User: The target is the DUF1993 domain-containing protein from Xylariales, and the binder is a small designed protein.
Target sequence: MVSLYSISIPVLINTLVTASDVLKKGGQHAQDKGIPISEYLDARIYEDMLPLHFQIRILAATALKAVERLTGTAPPALDADKERTTLGEWLAVIDETLEVLRGVDRAAVDGKEQTKVPCVFGPEKYEATLVDYVQGYPIPTVYFHLNMIYAILRGKGVPLGKMDYMKPLMQGFTKV
Starting binder sequence: MRRRRRRRYRRELEREIRKSVEYIREQKRKGESKAKLKKIAQEIIDSSPFSNNEEFYEAIKKAL

Predicted complex (target, then binder):
Amino acid sequence: MVSLYSISIPVLINTLVTASDVLKKGGQHAQDKGIPISEYLDARIYEDMLPLHFQIRILAATALKAVERLTGTAPPALDADKERTTLGEWLAVIDETLEVLRGVDRAAVDGKEQTKVPCVFGPEKYEATLVDYVQGYPIPTVYFHLNMIYAILRGKGVPLGKMDYMKPLMQGFTKV
Amino acid sequence: MRRRRRRRYRRELEREIRKSVEYIREQKRKGESKAKLKKIAQEIIDSSPFSNNEEFYEAIKKAL
Repeated sequence: MVSLYSISIPVLINTLVTASDVLKKGGQHAQDKGIPISEYLDARIYEDMLPLHFQIRILAATALKAVERLTGTAPPALDADKERTTLGEWLAVIDETLEVLRGVDRAAVDGKEQTKVPCVFGPEKYEATLVDYVQGYPIPTVYFHLNMIYAILRGKGVPLGKMDYMKPLMQGFTKV
Repeated sequence: MRRRRRRRYRRELEREIRKSVEYIREQKRKGESKAKLKKIAQEIIDSSPFSNNEEFYEAIKKAL
């Protein structure tokens, strides 16, 4: 039987690692081109969508909420109102989130597969087992916002390939 | 066909805004603290099917 921990925490970790890696490549590209990092952080796919820095924040916030629901204990809150204008500040958000994720004890999560929790989606209220919750909300949501990060950076011309996205996600793979 | 998809998207966005704003107003009428209302609004923004939409984001912030 696959553990609740194994299908949740490592996946969240890997999405945050990928986000950090592609953002660092974005930062290097901005520097190489002499472009202010604010042009990247404020970039968006389309005018009615939210910018890159929002995508980073919601990626981290989603992972932190998942930790709270999986463990029953709220981790330190991300200050969503703090203005962050540098790449270093946003990479620190990711690093702090990774520290939380890597600190989750498997014993605090495993065994709760059939535990039901309340879930909200906008104003709508739902109930789901933790397995169903994990598969239905935090995991698809972190991938959605990781894809937004990747696509916004690629749209700025950052030389990102599919392997830049996949490599951290393949950490459980063994080369043969 | 593009016009039809724009009408459906627009209707869905407006419906989601209306439901979300009314939920926030309901919590306000129940006497929830300002801090609690901000947490509720942020969770709505982050979890909504329109979470990456600026009009939705601004409407929720304005309802606070």
Every structure and every verdict discussed here is a prediction model's reading of the interface, not a laboratory measurement. The first step makes two mutations in the starting design: S20->D in helix 1 and I44->A in helix 2. Is the pair affinity-enhancing, affinity-reducing or affinity-neutral?

Model: Affinity-reducing, by prediction, and plainly so. In the starting design, the binder's S20 makes only slight contact with the target's P123, while I44 rests against the target's G122. With both mutations in place, the model can't settle either new side chain against the target. Alanine is much smaller than isoleucine, so lost contact at G122 may contribute, but the two changes came together and can't be separated. The starting design stays the best design so far.

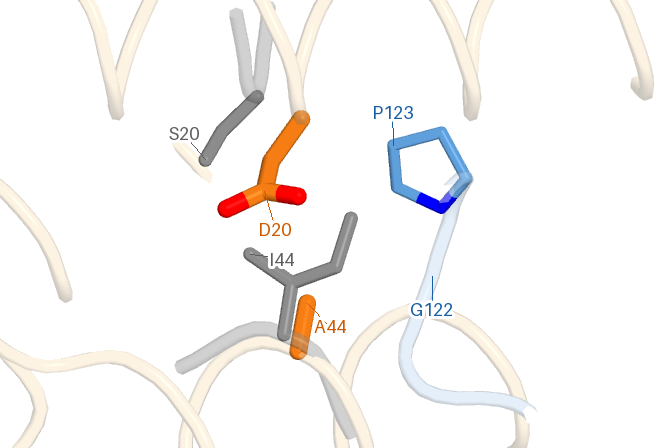
The binder mutations S20->D and I44->A beside the target's G122 and P123, with the old side chains gray, the new ones orange and the target's residues blue. Here and below, any dashes link polar atoms that lie close in one sampled model; only those that persist from model to model count as bonds in the text.

User: The next step goes back to the starting design and tries D46->E in helix 2 with N52->F in the loop between helices 2 and 3. Positive, negative or null for affinity?

Model: Negative, most likely, by a plain margin in the prediction. D46 forms a salt bridge with the target's R57 and touches I58. N52 sits against the target's M49, hydrogen-bonds to Q55, and has hydrogen bonds with L50's backbone. Neither replacement gets a dependable position. Glutamate keeps the negative charge but is longer; phenylalanine gives up the polar amide, which may cost those hydrogen bonds. Which mutation does more harm is unknown, and the starting design is kept.

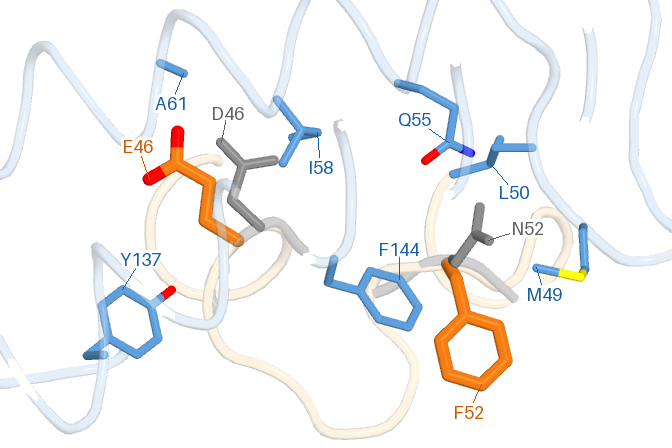
The binder mutations D46->E and N52->F near the target's M49, L50, Q55 and I58.

User: Position 44 again, this time alone: I44->V on the starting design. Is it a favourable change for binding the target?

Model: Yes, favourable, according to the prediction, and clearly rather than marginally. The contact itself gets lighter: V44 only grazes the target's G122, where I44 rested firmly against it. Elsewhere, the binder's E43 now forms a salt bridge with the target's K65. Valine is slightly smaller than isoleucine while still greasy, so it may simply fit better beside G122, though the contacts don't prove that. This design is carried forward as the best design so far.

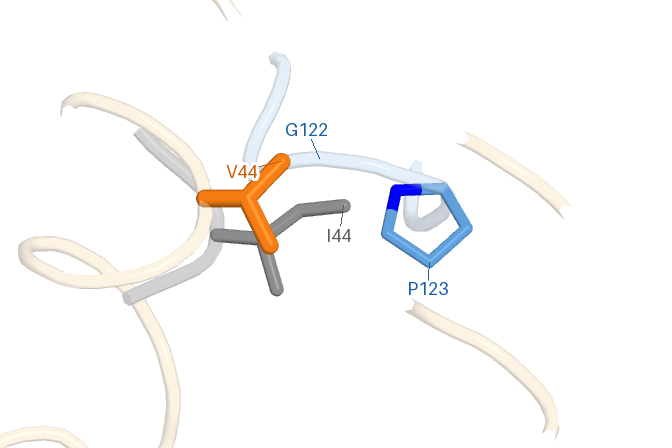
The binder mutation I44->V beside the target's G122 and P123.

User: With V44 in place, the next step changes its two neighbours in helix 2: E43->M and I45->R. Up, down or flat: predicted binding?

Model: Down, and by a lot, in the prediction. E43 was paired with the target's K65, and I45 was packed on the target's F54. Neither M43 nor R45 finds a reliable place. Methionine has no charge to offer K65, and arginine brings a charge to a spot where a greasy side chain met an aromatic ring; either could plausibly hurt. The step can't divide the blame. The V44 design remains the best.

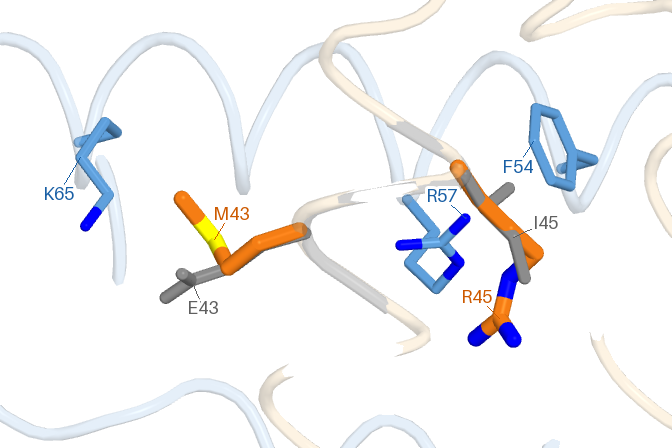
The binder mutations E43->M and I45->R, laid onto the earlier design's pose, near the target's F54, R57 and K65.

User: Now helix 1, with a single mutation on the best design so far: Y23->W. Describe the predicted consequence for binding.

Model: None, or close to it, as modelled. Y23 lies against the target's G122 and P123, and W23 covers the same two residues. Both side chains are large and aromatic, which probably explains why the swap makes so little difference. As there is no gain, Y23 stays.

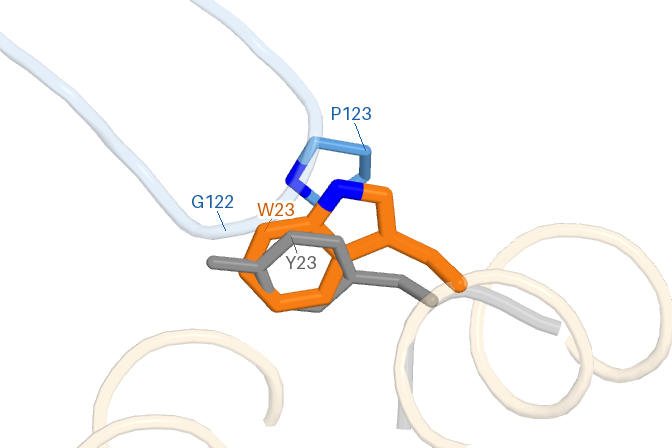
The binder mutation Y23->W against the target's G122 and P123.

User: Next comes a pair from opposite ends of the interface: K19->Y in helix 1 and Y57->S in helix 3. What outcome for binding would you anticipate?

Model: A decline, and a large one, is what the model predicts. K19 makes a salt bridge with the target's E124 and lies along P123. Y57 packs on the target's L50 and F54. Both new side chains are left without a confident position. Tyrosine can't supply lysine's positive charge, and serine is far smaller than the ring it replaces. Either loss might matter, and this step doesn't say which dominates. The best design so far is unchanged.

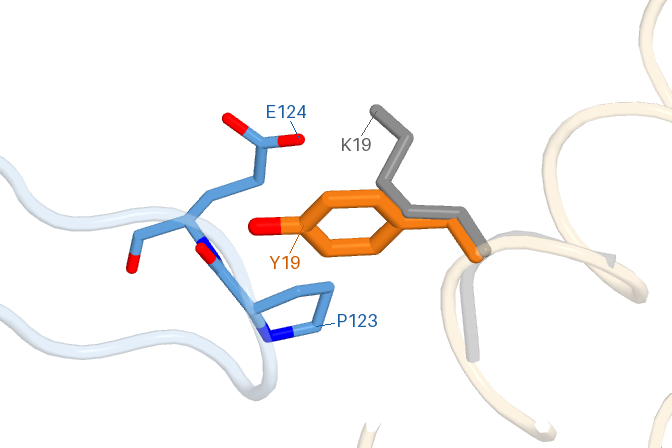
The binder mutation K19->Y, laid onto the earlier design's pose, near the target's P123 and E124.

User: The following step takes position 57 by itself: Y57->K, again on the V44 design. Affinity-enhancing, affinity-reducing or affinity-neutral?

Model: Affinity-reducing, strongly, in the prediction. This time nothing else changes, so the drop belongs to position 57. The tyrosine's contact with the target's L50 and F54 is gone, and K57 has no settled pose in its place. A likely reason is that a charged, flexible chain is a poor substitute for an aromatic ring against a greasy surface. Y57 is retained.

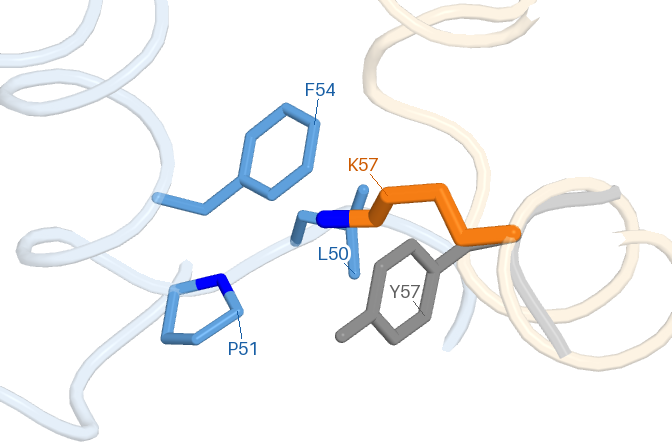
The binder mutation Y57->K, laid onto the earlier design's pose, near the target's L50, P51 and F54.

User: Now K19->A in helix 1 together with E43->L in helix 2. Positive, negative or null for affinity?

Model: Negative, most likely, and the predicted fall is large. Each mutation removes a charged partner: K19 from the target's E124, and E43 from the target's K65. Neither A19 nor L43 is confidently placed. Losing two opposite-charge pairings at once is a reasonable explanation, but the share owed to each is open. Both charged residues stay in the best design so far.

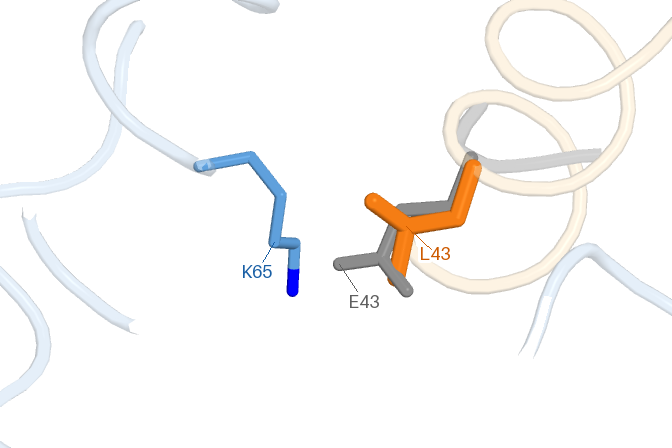
The binder mutation E43->L, laid onto the earlier design's pose, near the target's K65.

User: The next step moves to the loop and the start of helix 3, with S51->V and E54->R. Is the pair a favourable change for binding the target?

Model: Yes, favourable, the model predicts, by a clear margin. V51 now packs on the target's F54 and H145, which S51 only brushed. E54 had a salt bridge with the target's R44; R54 instead puts like charge near R44, yet its side chain hydrogen-bonds to the backbone of E47. Extra greasy contact from the valine may help, but the mutations arrived together, so neither earns the credit alone. The design with V44, V51 and R54 becomes the best design so far.

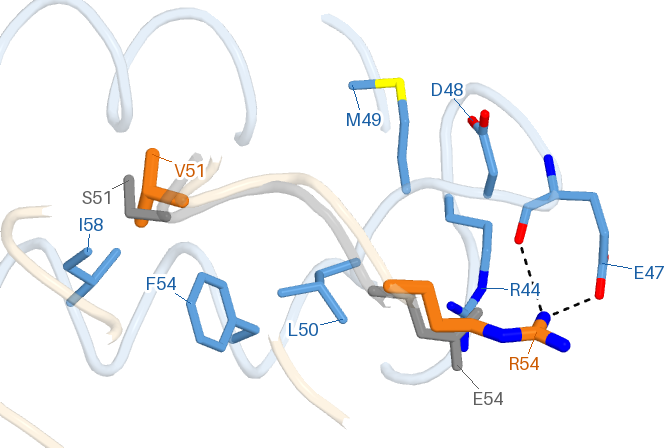
The binder mutations S51->V and E54->R near the target's R44, E47, D48, L50 and F54.

User: Y23->W comes round again, now on this updated design. Up, down or flat?

Model: Flat, in the prediction, as before. The surroundings differ a little this time: Y23's side chain has a hydrogen bond to the backbone of the target's G122, and W23 lacks it. The binder's K19 also loses its contact with P123. W23 still covers G122 and P123, so the shared aromatic bulk may be what counts most here. Y23 stays once more.

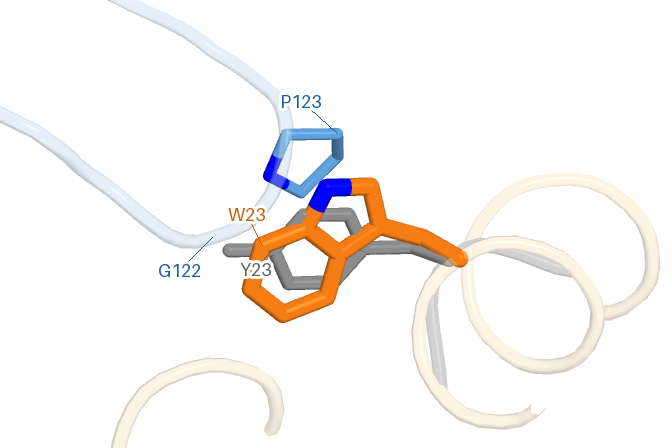
The binder mutation Y23->W, on the updated design, against the target's G122 and P123.

User: Back to the loop with one mutation, N52->E. What is the predicted consequence for binding?

Model: Decline, a plain one, as computed. The contacts alone wouldn't suggest it. E52 still touches the target's M49 and hydrogen-bonds to Q55, and it adds H145 and F144. What disappears is the backbone hydrogen bond between position 52 and the target's L50. Swapping a neutral amide for a longer, charged side chain may be costly here, but that is only an inference. N52 is kept.

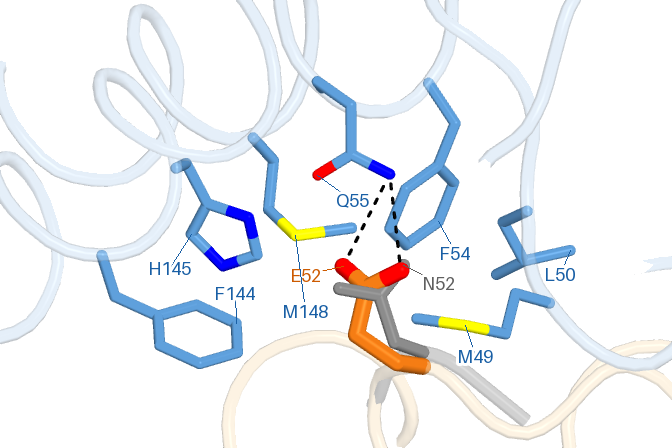
The binder mutation N52->E near the target's M49, Q55, F144 and H145.

User: The next step pairs Q42->N in helix 2 with R54->L in helix 3. What outcome for binding would you anticipate?

Model: An improvement, clearly, by prediction. Q42 lay against the target's R57 and A80; the shorter N42 hydrogen-bonds to the target's D81. At position 54, leucine removes the positive charge that sat near the target's R44 and packs on D48 and L50, while the backbone hydrogen bond with D48 survives. Relief of like charge is a plausible contributor, though the two mutations can't be told apart. The design now carrying N42, V44, V51 and L54 is the best design so far.

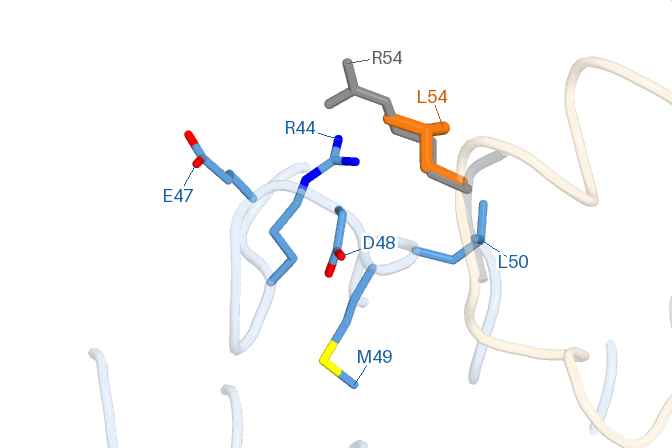
The binder mutation R54->L near the target's R44, E47, D48 and L50.

User: On that design, helix 2 gets E43->D and V44->F. Affinity-enhancing, affinity-reducing or affinity-neutral?

Model: Affinity-reducing, plainly, in the model's view. D43 keeps the charge but is shorter, and it no longer holds the target's K65. F44 does gain firm contact with the target's G122 and P123, but the binder's Y23 loses its contacts with those same residues. The bulky ring may be crowding Y23 out, so one contact is traded for another. The two effects remain tangled, and E43 and V44 stay.

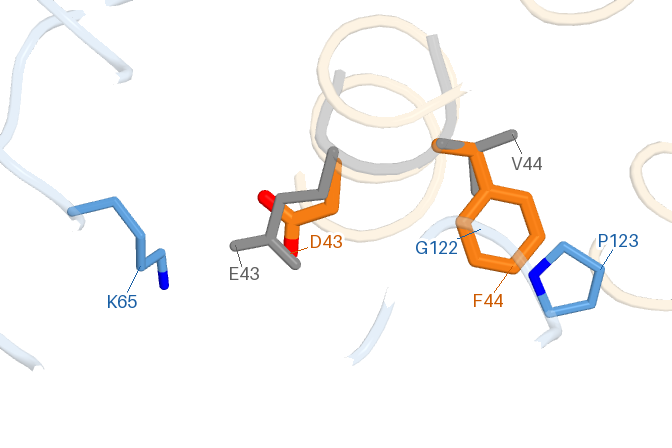
The binder mutations E43->D and V44->F near the target's K65, G122 and P123.

User: Next, K38->W in helix 2 with N52->L in the loop. Positive, negative or null for affinity?

Model: Negative, most likely, with a large predicted drop, despite more contact at both sites. W38 packs on the target's D81, which K38 only grazed. L52 reaches the target's M49, F144 and M148, but it can't keep N52's side-chain hydrogen bond to Q55, and the binder's V51 loses its contact with H145. Greasy contact may not repay the lost polar one, though K38->W could equally be responsible. The best design so far stands.

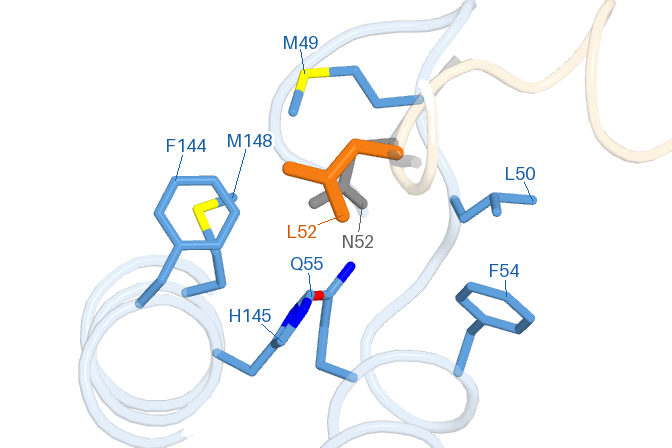
The binder mutation N52->L near the target's M49, Q55, F144 and M148.

User: N52 once more, alone: N52->H. Is this a favourable change for binding the target?

Model: No, unfavourable, the model predicts, and plainly so. H52 merely skims the target's D48, M49 and L50, and the hydrogen bond to Q55 is lost. Histidine is polar too, but its ring is bulkier than asparagine's side chain and may not fit the same spot. N52 holds its place.

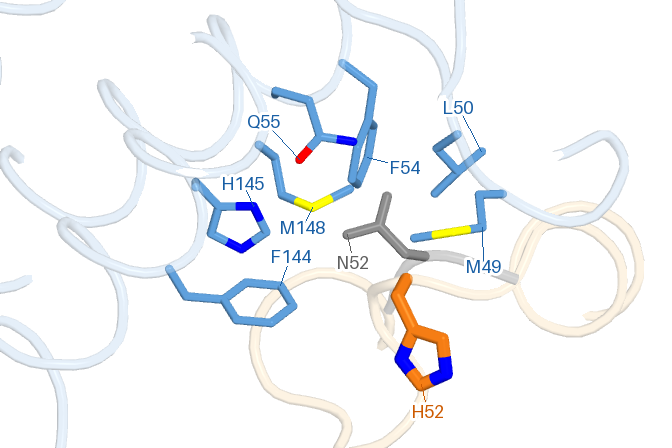
The binder mutation N52->H near the target's M49, L50 and Q55.

User: Now D46->Y in helix 2 with L54->I in helix 3. Up, down or flat?

Model: Down, by a plain margin, in the prediction. Y46 spreads over the target's F54, I58 and A61 but gives up D46's salt bridge with R57. I54 keeps the same contacts with the target's D48 and L50 that L54 had. The lost charge pairing is therefore the more visible suspect, although the step doesn't isolate it. D46 and L54 both stay.

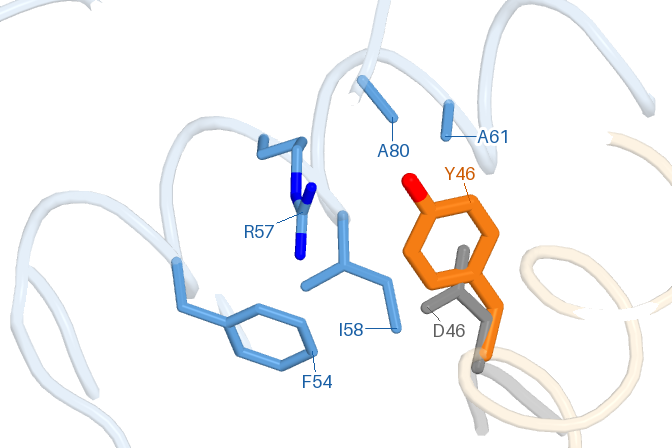
The binder mutation D46->Y near the target's F54, R57, I58 and A61.

User: The next step reverses an earlier mutation on the best design so far: V51->S. Describe the predicted consequence for binding.

Model: None, or nearly so, as modelled. S51 only brushes the target's F54 and H145, where V51 packed on them, yet the prediction hardly moves. The binder's N52 gains a hydrogen bond to L50's backbone while losing its contact with M49, and Y23 drops its hydrogen bond to G122's backbone. These shifts may roughly cancel. With no gain, V51 stays.

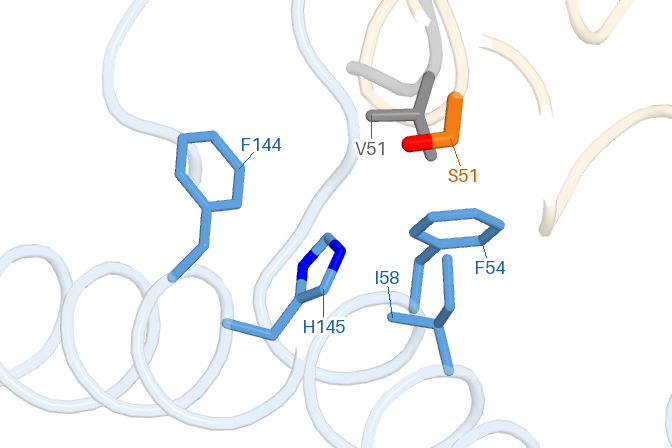
The binder mutation V51->S near the target's F54, I58 and H145.

User: Which design comes out best overall, and what does it look like?

Model: The one carrying Q42->N, I44->V, S51->V and E54->L relative to the start. It is predicted to bind far better than the starting design, and its modelled interface is confident.
Final binder sequence: MRRRRRRRYRRELEREIRKSVEYIREQKRKGESKAKLKKIANEVIDSSPFVNNLEFYEAIKKAL

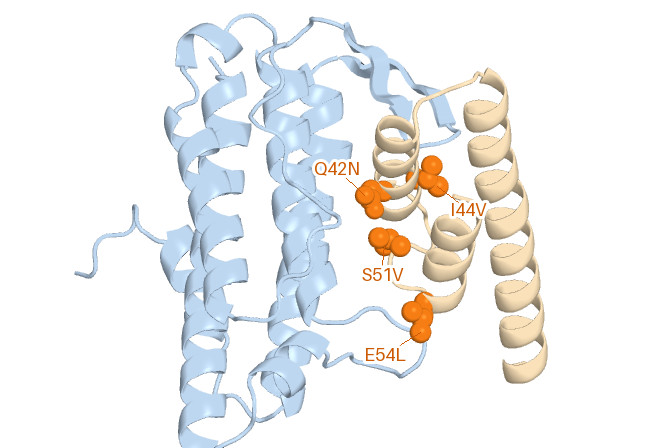
The whole final complex, with the target pale blue, the binder pale orange and the side chains that differ from the start shown as orange spheres.

User: So what does this target want from a binder?

Model: The predictions favor a greasy and aromatic core ringed by well-matched charges. The firmest lesson is Y57 against the target's L50 and F54: lysine alone there was strongly unfavourable, so keep the aromatic ring. Position 23 also suits an aromatic, with tyrosine and tryptophan about equal over G122 and P123.

N52 is best left as asparagine. Glutamate and histidine each did worse alone, and phenylalanine and leucine did worse in pairs, so added contact there is no guarantee of better predicted binding.

Position 44, beside G122, favors a modest greasy side chain: valine beat isoleucine on its own, while alanine and phenylalanine fell short in pairs.

For charge, keep K19 facing the target's E124, E43 facing K65 and D46 facing R57. Every replacement tried at these positions did worse, but always alongside another mutation, so that advice is less certain. The same doubt covers I45 against F54, where arginine was tried only in a pair.

At position 54, leucine is the best choice so far, but its gain came together with N42, which reaches D81. Position 51 is tolerant: serine and valine score about the same in the final setting. Above all, avoid giving up a matched charge or a well-placed polar group just to cover more surface.